Researcher: A tryptophan on a helix of dihydroneopterin aldolase, from Gammaproteobacteria, marks the site for this 65-residue minibinder.

The target sequence is: MSDSVLIEGLAVETVVGVYDWEREVDQRLMVDLEMAWDNRVPGASDDVRDALDYAAVSARVVACLQALKPRLLEHGAEALATDLQDAFGIAWLRLTLKKPGAVPEAQWVGVRIERGAR

The starting binder is: GVRLDGLPAEEVLVIIDGEIRTRYIVFDKNGNVVYVVVPSADTSQRARREILEHAKRVARRYASQ

Computed backbone of the complex, before any changes:
Amino acid sequence: MSDSVLIEGLAVETVVGVYDWEREVDQRLMVDLEMAWDNRVPGASDDVRDALDYAAVSARVVACLQALKPRLLEHGAEALATDLQDAFGIAWLRLTLKKPGAVPEAQWVGVRIERGAR
Amino acid sequence: GVRLDGLPAEEVLVIIDGEIRTRYIVFDKNGNVVYVVVPSADTSQRARREILEHAKRVARRYASQ
Repeated sequence: MSDSVLIEGLAVETVVGVYDWEREVDQRLMVDLEMAWDNRVPGASDDVRDALDYAAVSARVVACLQALKPRLLEHGAEALATDLQDAFGIAWLRLTLKKPGAVPEAQWVGVRIERGAR
Repeated sequence: GVRLDGLPAEEVLVIIDGEIRTRYIVFDKNGNVVYVVVPSADTSQRARREILEHAKRVARRYASQ
């Protein structure tokens, strides 16, 4: 099944990075998520209880990254993927974690991971 | 908010958890926020100088758009 729920451009402000100054500030990260979910059930029922609660997922993403305060984007992405799959029962996800301003000459740099099976 | 050296970046004072904190915001030609950094009351003066200069470097990318 190829159905997904998407969250694109979710802003998270947290401590991120390895430089001394980065450990003292919040910076904005952007998160894109694609999460496998059978949308046929909520599509038929029109019942919010059948849907993946993307508002709850979004709140969880913010909380996870803010608690983690990762040094590396790779660690942030890995920890976040594990947390979301465990908390929401998501069989497969694709996650992009973007750090604007990390390389001033670039719009952003980031990591992308896929975890689980669809 | 106060523009930084005429760049597409602003210094804005915000209240977070009862504290006044400085927020540096960089925006593109369409006004979209593309970078944000937020020191706290505990941020060292050395880090504050580095943050200001870093925000300006990021903003220069968008000054020519």

How do they fit together?

Modeller: Every structure and effect here is predicted by computation, with no binding measurements behind it. The binder's first helix lies against that tryptophan, Trp21, and a target loop around Pro104. Its third strand pairs with a target strand, through backbone hydrogen bonds from binder Val36 and Val38 to target Arg28 and Asp26. Each mutant is compared with the parent, meaning the best design so far.

Researcher: What does Ser40 to Arg do, in a binder loop?

Modeller: Predicted binding is essentially unchanged. Serine only grazes target Glu24, while arginine rests against it and makes a backbone-to-backbone hydrogen bond. Binder Ser44 loses a hydrogen bond to the same glutamate, which may cancel the gain. The parent stays.

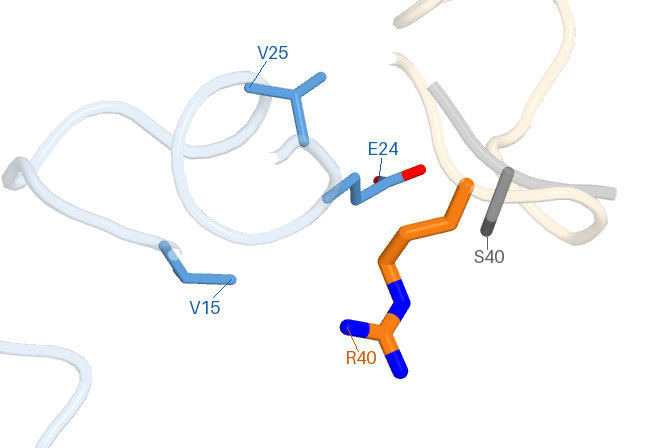
Ser40 to Arg near target Val15, Glu24 and Val25, with the old side chain gray, the new one orange and target residues blue. Dashes in these pictures mark polar contacts in a single prediction; only those that persist from model to model count as bonds in the text.

Researcher: And Arg61 to Asn, in the binder's helix?

Modeller: It comes out level in the prediction and is not kept. Arginine lies along target Glu105, Ala106 and Gln107 and hydrogen-bonds to the Glu105 backbone. The shorter asparagine still touches Glu105 and bonds to the Pro104 backbone instead, apparently a fair exchange.

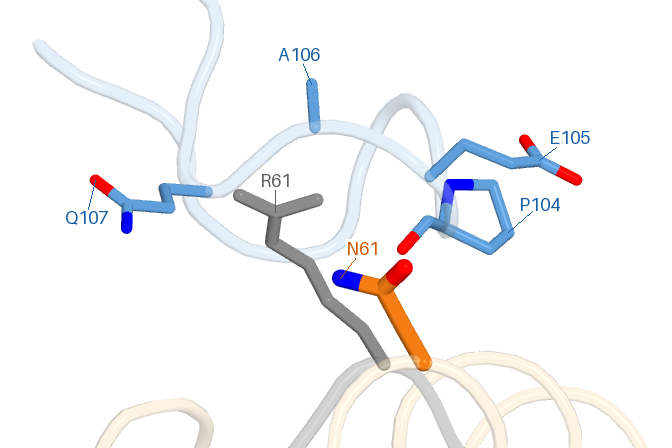
Arg61 to Asn beside target Pro104, Glu105, Ala106 and Gln107.

Researcher: How about Thr43 to Tyr, in the loop before that helix?

Modeller: The prediction hardly moves, so threonine stays. Its hydrogen bond to the backbone of target Glu24 is lost, as are contacts from binder Arg21 to target Asp26 and from binder Tyr35 and Val37 to target Gln27. In possible compensation, binder Pro39 meets target Val25, and binder Ser40 forms a backbone bond with Glu24.

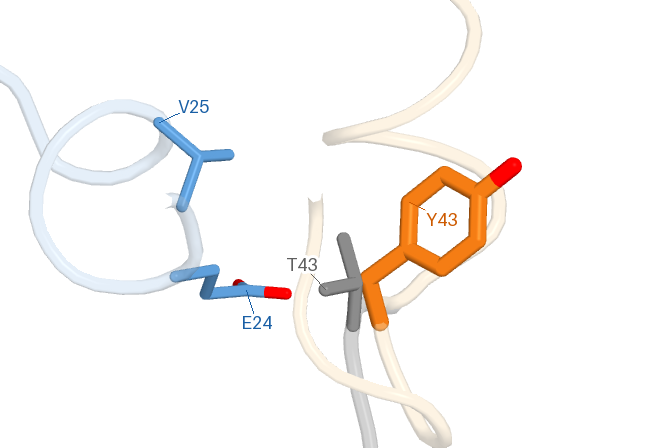
Thr43 to Tyr with target Glu24 and Val25.

Researcher: Suppose the helix takes Glu50 to Arg and Arg61 to Leu together.

Modeller: Predicted binding is greatly reduced. In the parent, Glu50 leans on target Trp21 and Arg61 bonds to the backbone of target Glu105. Leucine's side chain cannot make that bond, but the mutant has no reliable placement on the target, and neither substitution can be blamed alone.

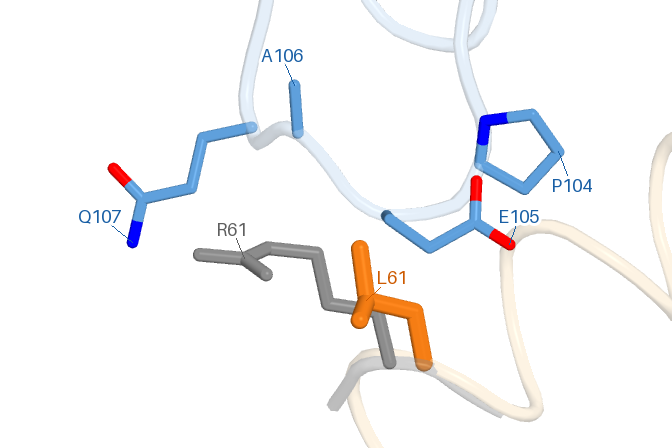
Arg61 to Leu with target Pro104, Glu105, Ala106 and Gln107.

Researcher: What about Val33 to Arg, in the loop before the binder's third strand?

Modeller: That is expected to hurt. Valine sits just within reach of target Arg28, so an arginine here could bring two positive charges together. Repulsion is only an inference, since the mutant's position on the target is uncertain.

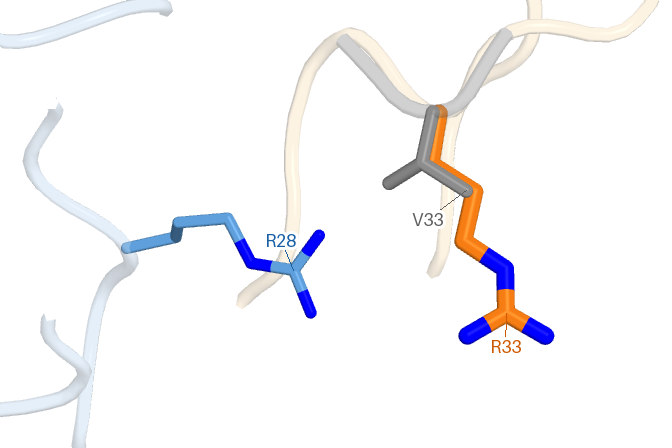
Val33 to Arg with target Arg28.

Researcher: And Val33 to Glu?

Modeller: This mutant comes out ahead in the prediction and becomes the parent. Where valine made marginal contact, glutamate forms a salt bridge with target Arg28. Opposite charges at this position give opposite outcomes, which suggests that complementing Arg28 is what matters.

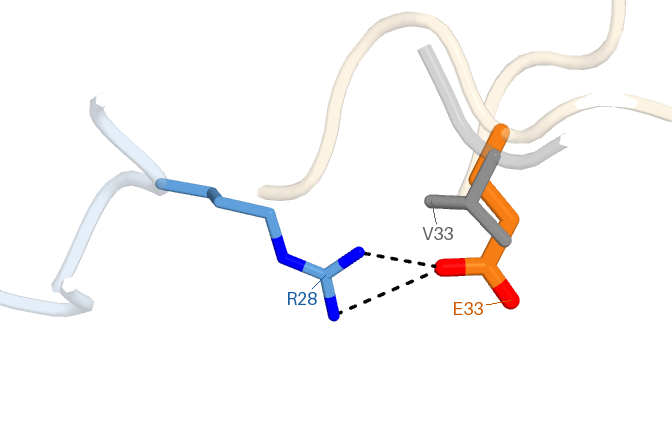
Val33 to Glu with target Arg28.

Researcher: With Glu33 in place, what follows from Glu50 to Ser plus Arg61 to Met?

Modeller: The pair falls behind in the prediction. Serine still touches target Trp21, though it has less surface to offer than glutamate. Methionine lies against target Pro104 and Glu105 but lacks arginine's hydrogen bond to the backbone there. Either change could be responsible.

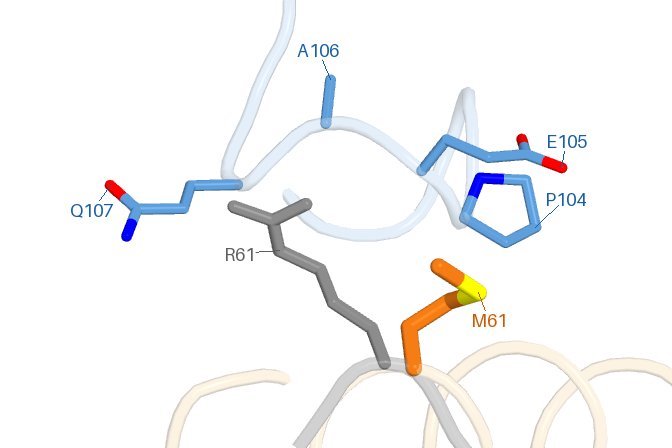
Arg61 to Met near target Pro104, Glu105, Ala106 and Gln107.

Researcher: How does Val34 to Trp fare, on the third strand?

Modeller: It is expected to hurt badly. Valine scarcely reaches target Pro100, whereas tryptophan presses against Pro100, Gly101 and Gln107. Meanwhile the neighbouring binder residue, Tyr35, loses its hydrogen bond to target Gln27. The bulky ring may win its contacts by disturbing a better arrangement.

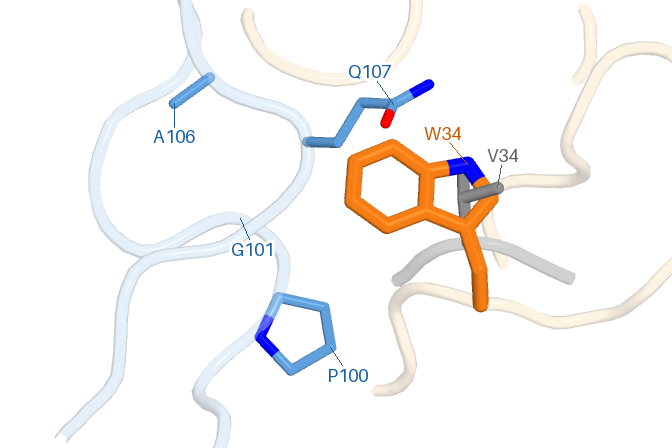
Val34 to Trp among target Pro100, Gly101, Ala106 and Gln107.

Researcher: Take two loop substitutions together, Glu33 to Asp and Thr43 to Lys.

Modeller: They come out far behind, with no dependable predicted complex. Aspartate keeps the charge but may be too short for the parent's salt bridge to target Arg28. Lysine may fail to replace threonine's bond to the backbone of target Glu24. This mutant cannot separate those possibilities.

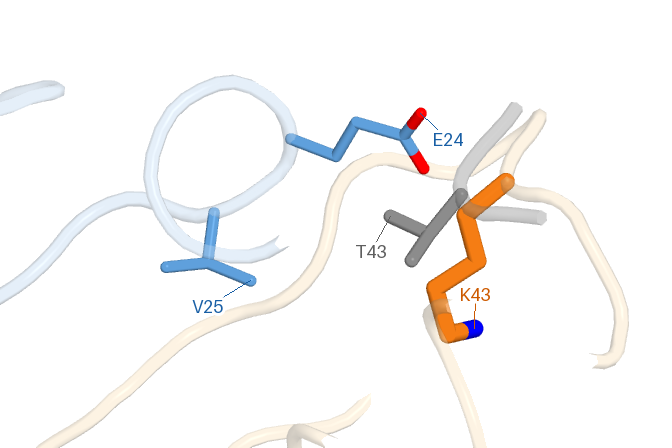
Thr43 to Lys with target Glu24 and Val25.

Researcher: What of Tyr35 to His on the strand, with His54 to Leu on the helix?

Modeller: Predicted binding is sharply reduced. The parent's Tyr35 bonds to target Gln27 and covers Pro100 and Gly101. Its His54 touches target Trp21 and Pro104 and bonds to the Gly101 backbone. Both rings thus combine packing with a hydrogen bond, but the mutant is placed too uncertainly to show what survives.

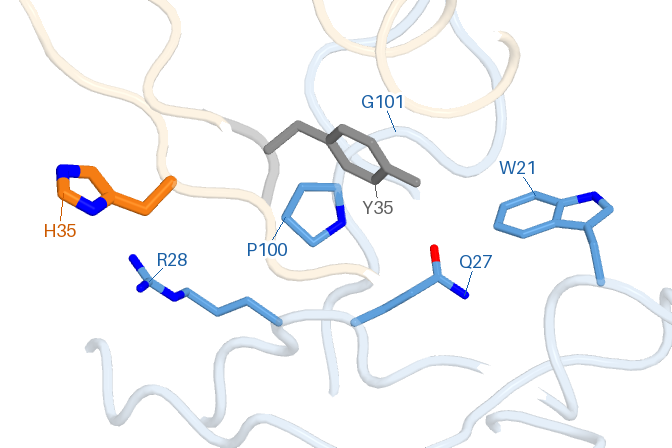
Tyr35 to His, laid onto the parent's pose, with target Trp21, Gln27, Arg28, Pro100 and Gly101.

Researcher: And Tyr35 to Asn by itself?

Modeller: That too is expected to hurt severely, and again no trustworthy pose emerges. Here the loss belongs to position 35 alone. Asparagine can form hydrogen bonds, but it probably cannot reach target Gln27 while covering Pro100 and Gly101 as the aromatic ring does.

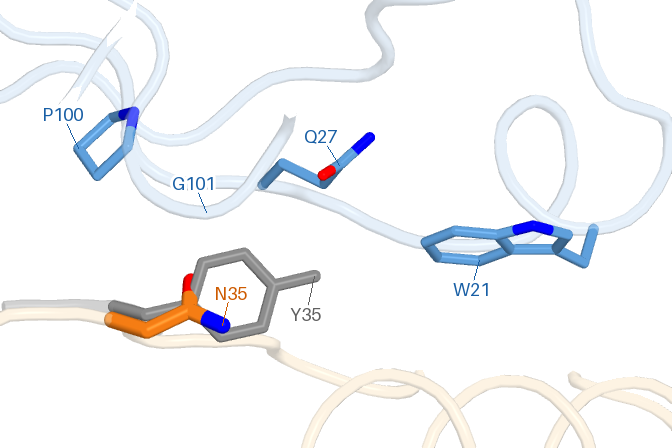
Tyr35 to Asn with target Trp21, Gln27, Pro100 and Gly101.

Researcher: What happens with Glu50 to Val and Tyr62 to Asn, both in the helix?

Modeller: Predicted binding is reduced. Valine keeps the contact with target Trp21, while position 62 gives up a faint touch on target Gln107. Elsewhere, binder Arg61 gains contact with target Pro104, and binder Tyr35 loses its bond to target Gln27. That loss may matter, but cannot be traced to one substitution.

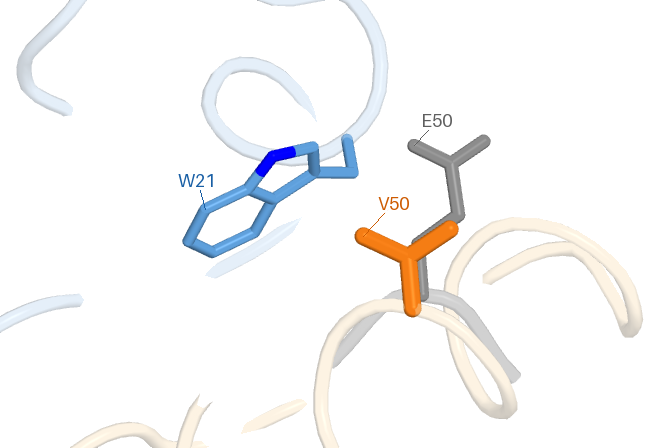
Glu50 to Val beside target Trp21.

Researcher: And Ser40 to Arg combined with Arg61 to Tyr?

Modeller: Predicted binding is improved, and both pass into the new parent. Unlike serine, Arg40 settles against target Glu24 and bonds to the backbones of target Arg23 and Glu24. Tyr61 trades arginine's backbone bond and its contact with target Ala106 for packing across Pro104 and Glu105, and aromatic rings often sit well on proline. Arg40 alone made no difference in an earlier parent, which hints at tyrosine or the combination, but Tyr61 is not seen alone.

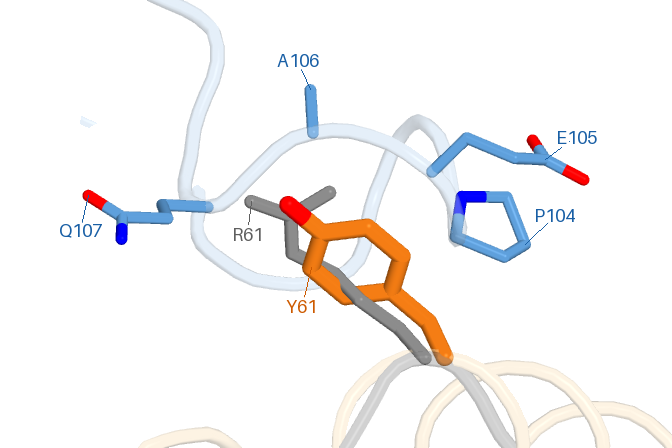
Arg61 to Tyr beside target Pro104, Glu105, Ala106 and Gln107.

Researcher: What does Tyr61 to Trp do from there?

Modeller: It leaves predicted binding about unchanged, so tyrosine remains. Both rings lie against target Pro104 and Glu105. The patch seems to accept either aromatic side chain without rewarding the extra size.

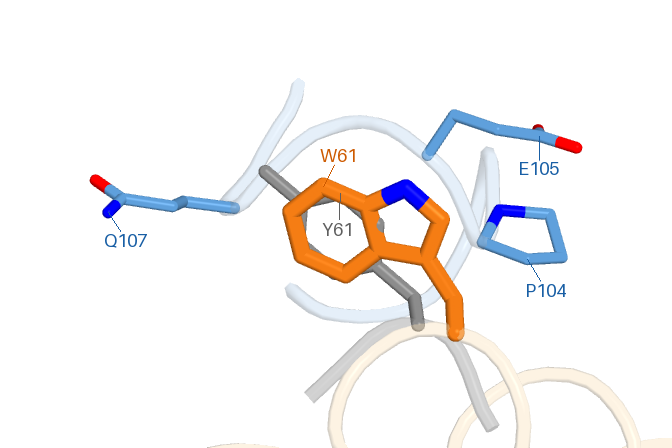
Tyr61 to Trp with target Pro104, Glu105 and Gln107.

Researcher: How about Ile51 to Ala, within the helix?

Modeller: It comes out far ahead in the prediction and is carried forward. Isoleucine touches target Trp21 and Val25, while alanine touches only Trp21, and binder Arg40 loses its bond to the backbone of target Arg23. Those losses do not explain the gain. Perhaps the branched side chain crowds the tryptophan, or alanine's strong preference for helices steadies the binder.

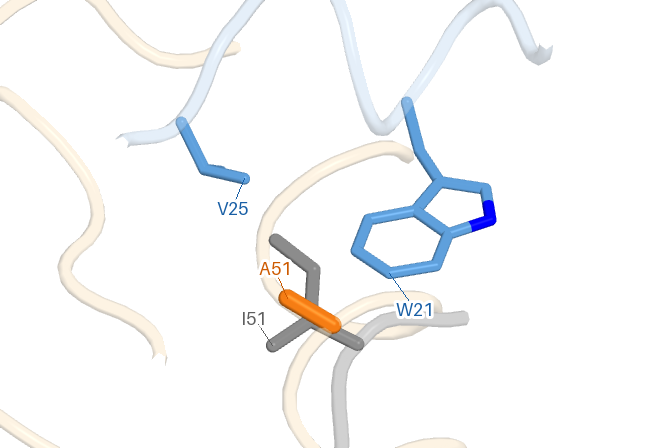
Ile51 to Ala beside target Trp21 and Val25.

Researcher: What about Val38 to Lys on the third strand, with Asp42 to Leu in the following loop?

Modeller: Together they are expected to hurt a great deal. Lysine keeps valine's backbone bond with target Asp26 and adds a salt bridge to target Glu13, while position 42 only skims target Glu24 either way. However, binder Arg21 loses its salt bridge to Asp26. Binder Arg40 pairs with Asp26 instead, dropping its bond to the Glu24 backbone and approaching the positive target Lys69. This reshuffling of charges may outweigh the new bridge, though either substitution could drive it.

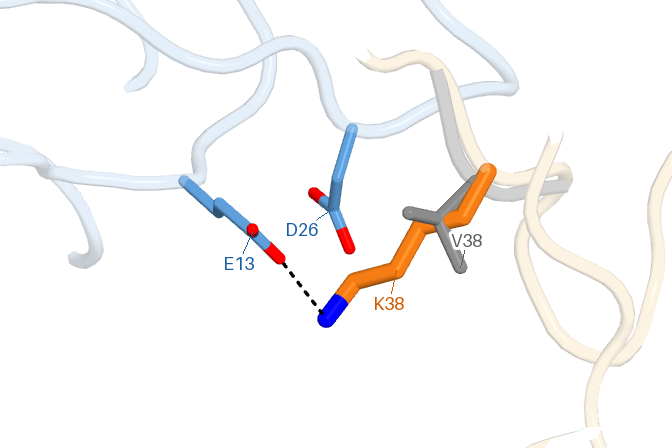
Val38 to Lys with target Glu13 and Asp26.

Researcher: And Arg57 to Lys, in the helix?

Modeller: The prediction is effectively a tie, and arginine stays. Either side chain rests on target Pro104, suggesting that this contact does not need arginine's particular charged tip.

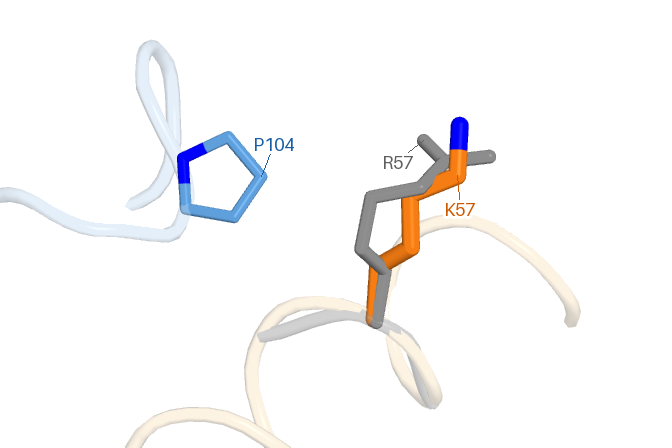
Arg57 to Lys beside target Pro104.

Researcher: What does Arg23 to Asp do, on the binder's second strand?

Modeller: It comes out behind in the prediction. The binder's arginine forms a salt bridge with target Glu13 despite sitting near the positive target Arg28. Aspartate removes that like-charge pairing but makes no lasting target contact, and the bridge from binder Arg21 to target Asp26 also disappears. The bridges seem worth more than the relief from repulsion.

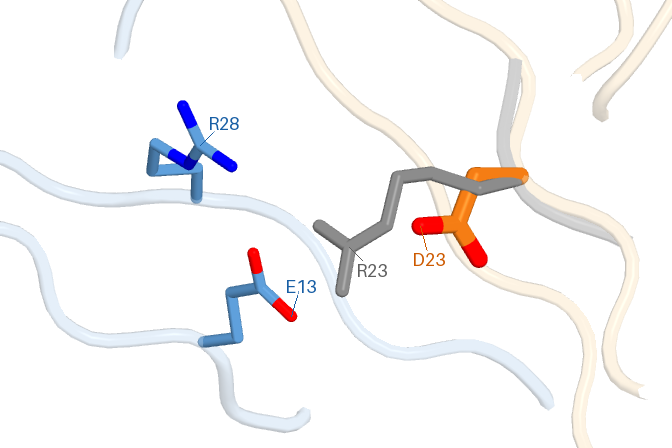
Binder Arg23 to Asp with target Glu13 and Arg28.

Researcher: Which design is best overall?

Modeller: The one carrying Val33 to Glu, Ser40 to Arg, Ile51 to Ala and Arg61 to Tyr. Its predicted binding is greatly improved over the start, and its interface is modelled with confidence.

Its sequence is: GVRLDGLPAEEVLVIIDGEIRTRYIVFDKNGNEVYVVVPRADTSQRARREALEHAKRVARYYASQ

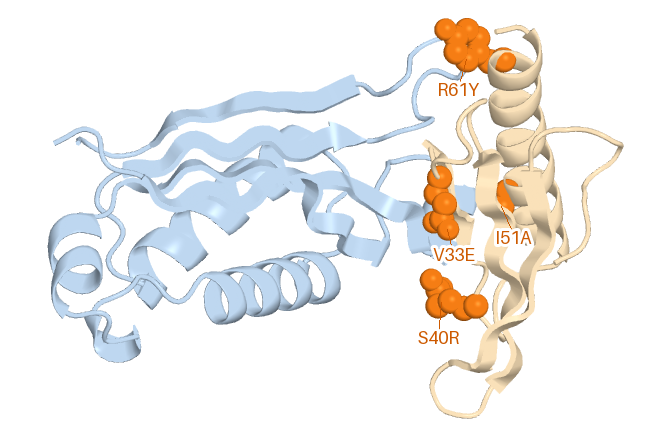
The whole final complex, with the target pale blue, the binder pale orange and side chains that differ from the start as orange spheres.

Researcher: So what does this target want from a binder?

Modeller: The predictions favor a strand that pairs through binder Val36 and Val38, surrounded by complementary charges: binder Glu33 for target Arg28, and binder Arg21 and Arg23 for target Asp26 and Glu13. Binder Arg40, Thr43 and Ser44 supply hydrogen bonds around target Glu24.

Against target Trp21, they favor a small alanine at binder position 51, alongside Glu50 and His54, which are only ever replaced in double mutants. The target's prolines appear to suit rings, with binder Tyr35 on Pro100 and tyrosine or tryptophan at binder position 61 on Pro104.

They argue against a positive charge at binder position 33, a bulky ring at 34, a small polar residue at 35 and aspartate at 23. They also warn against adding contacts at the expense of the hydrogen bonds and salt bridges already lining the paired strands.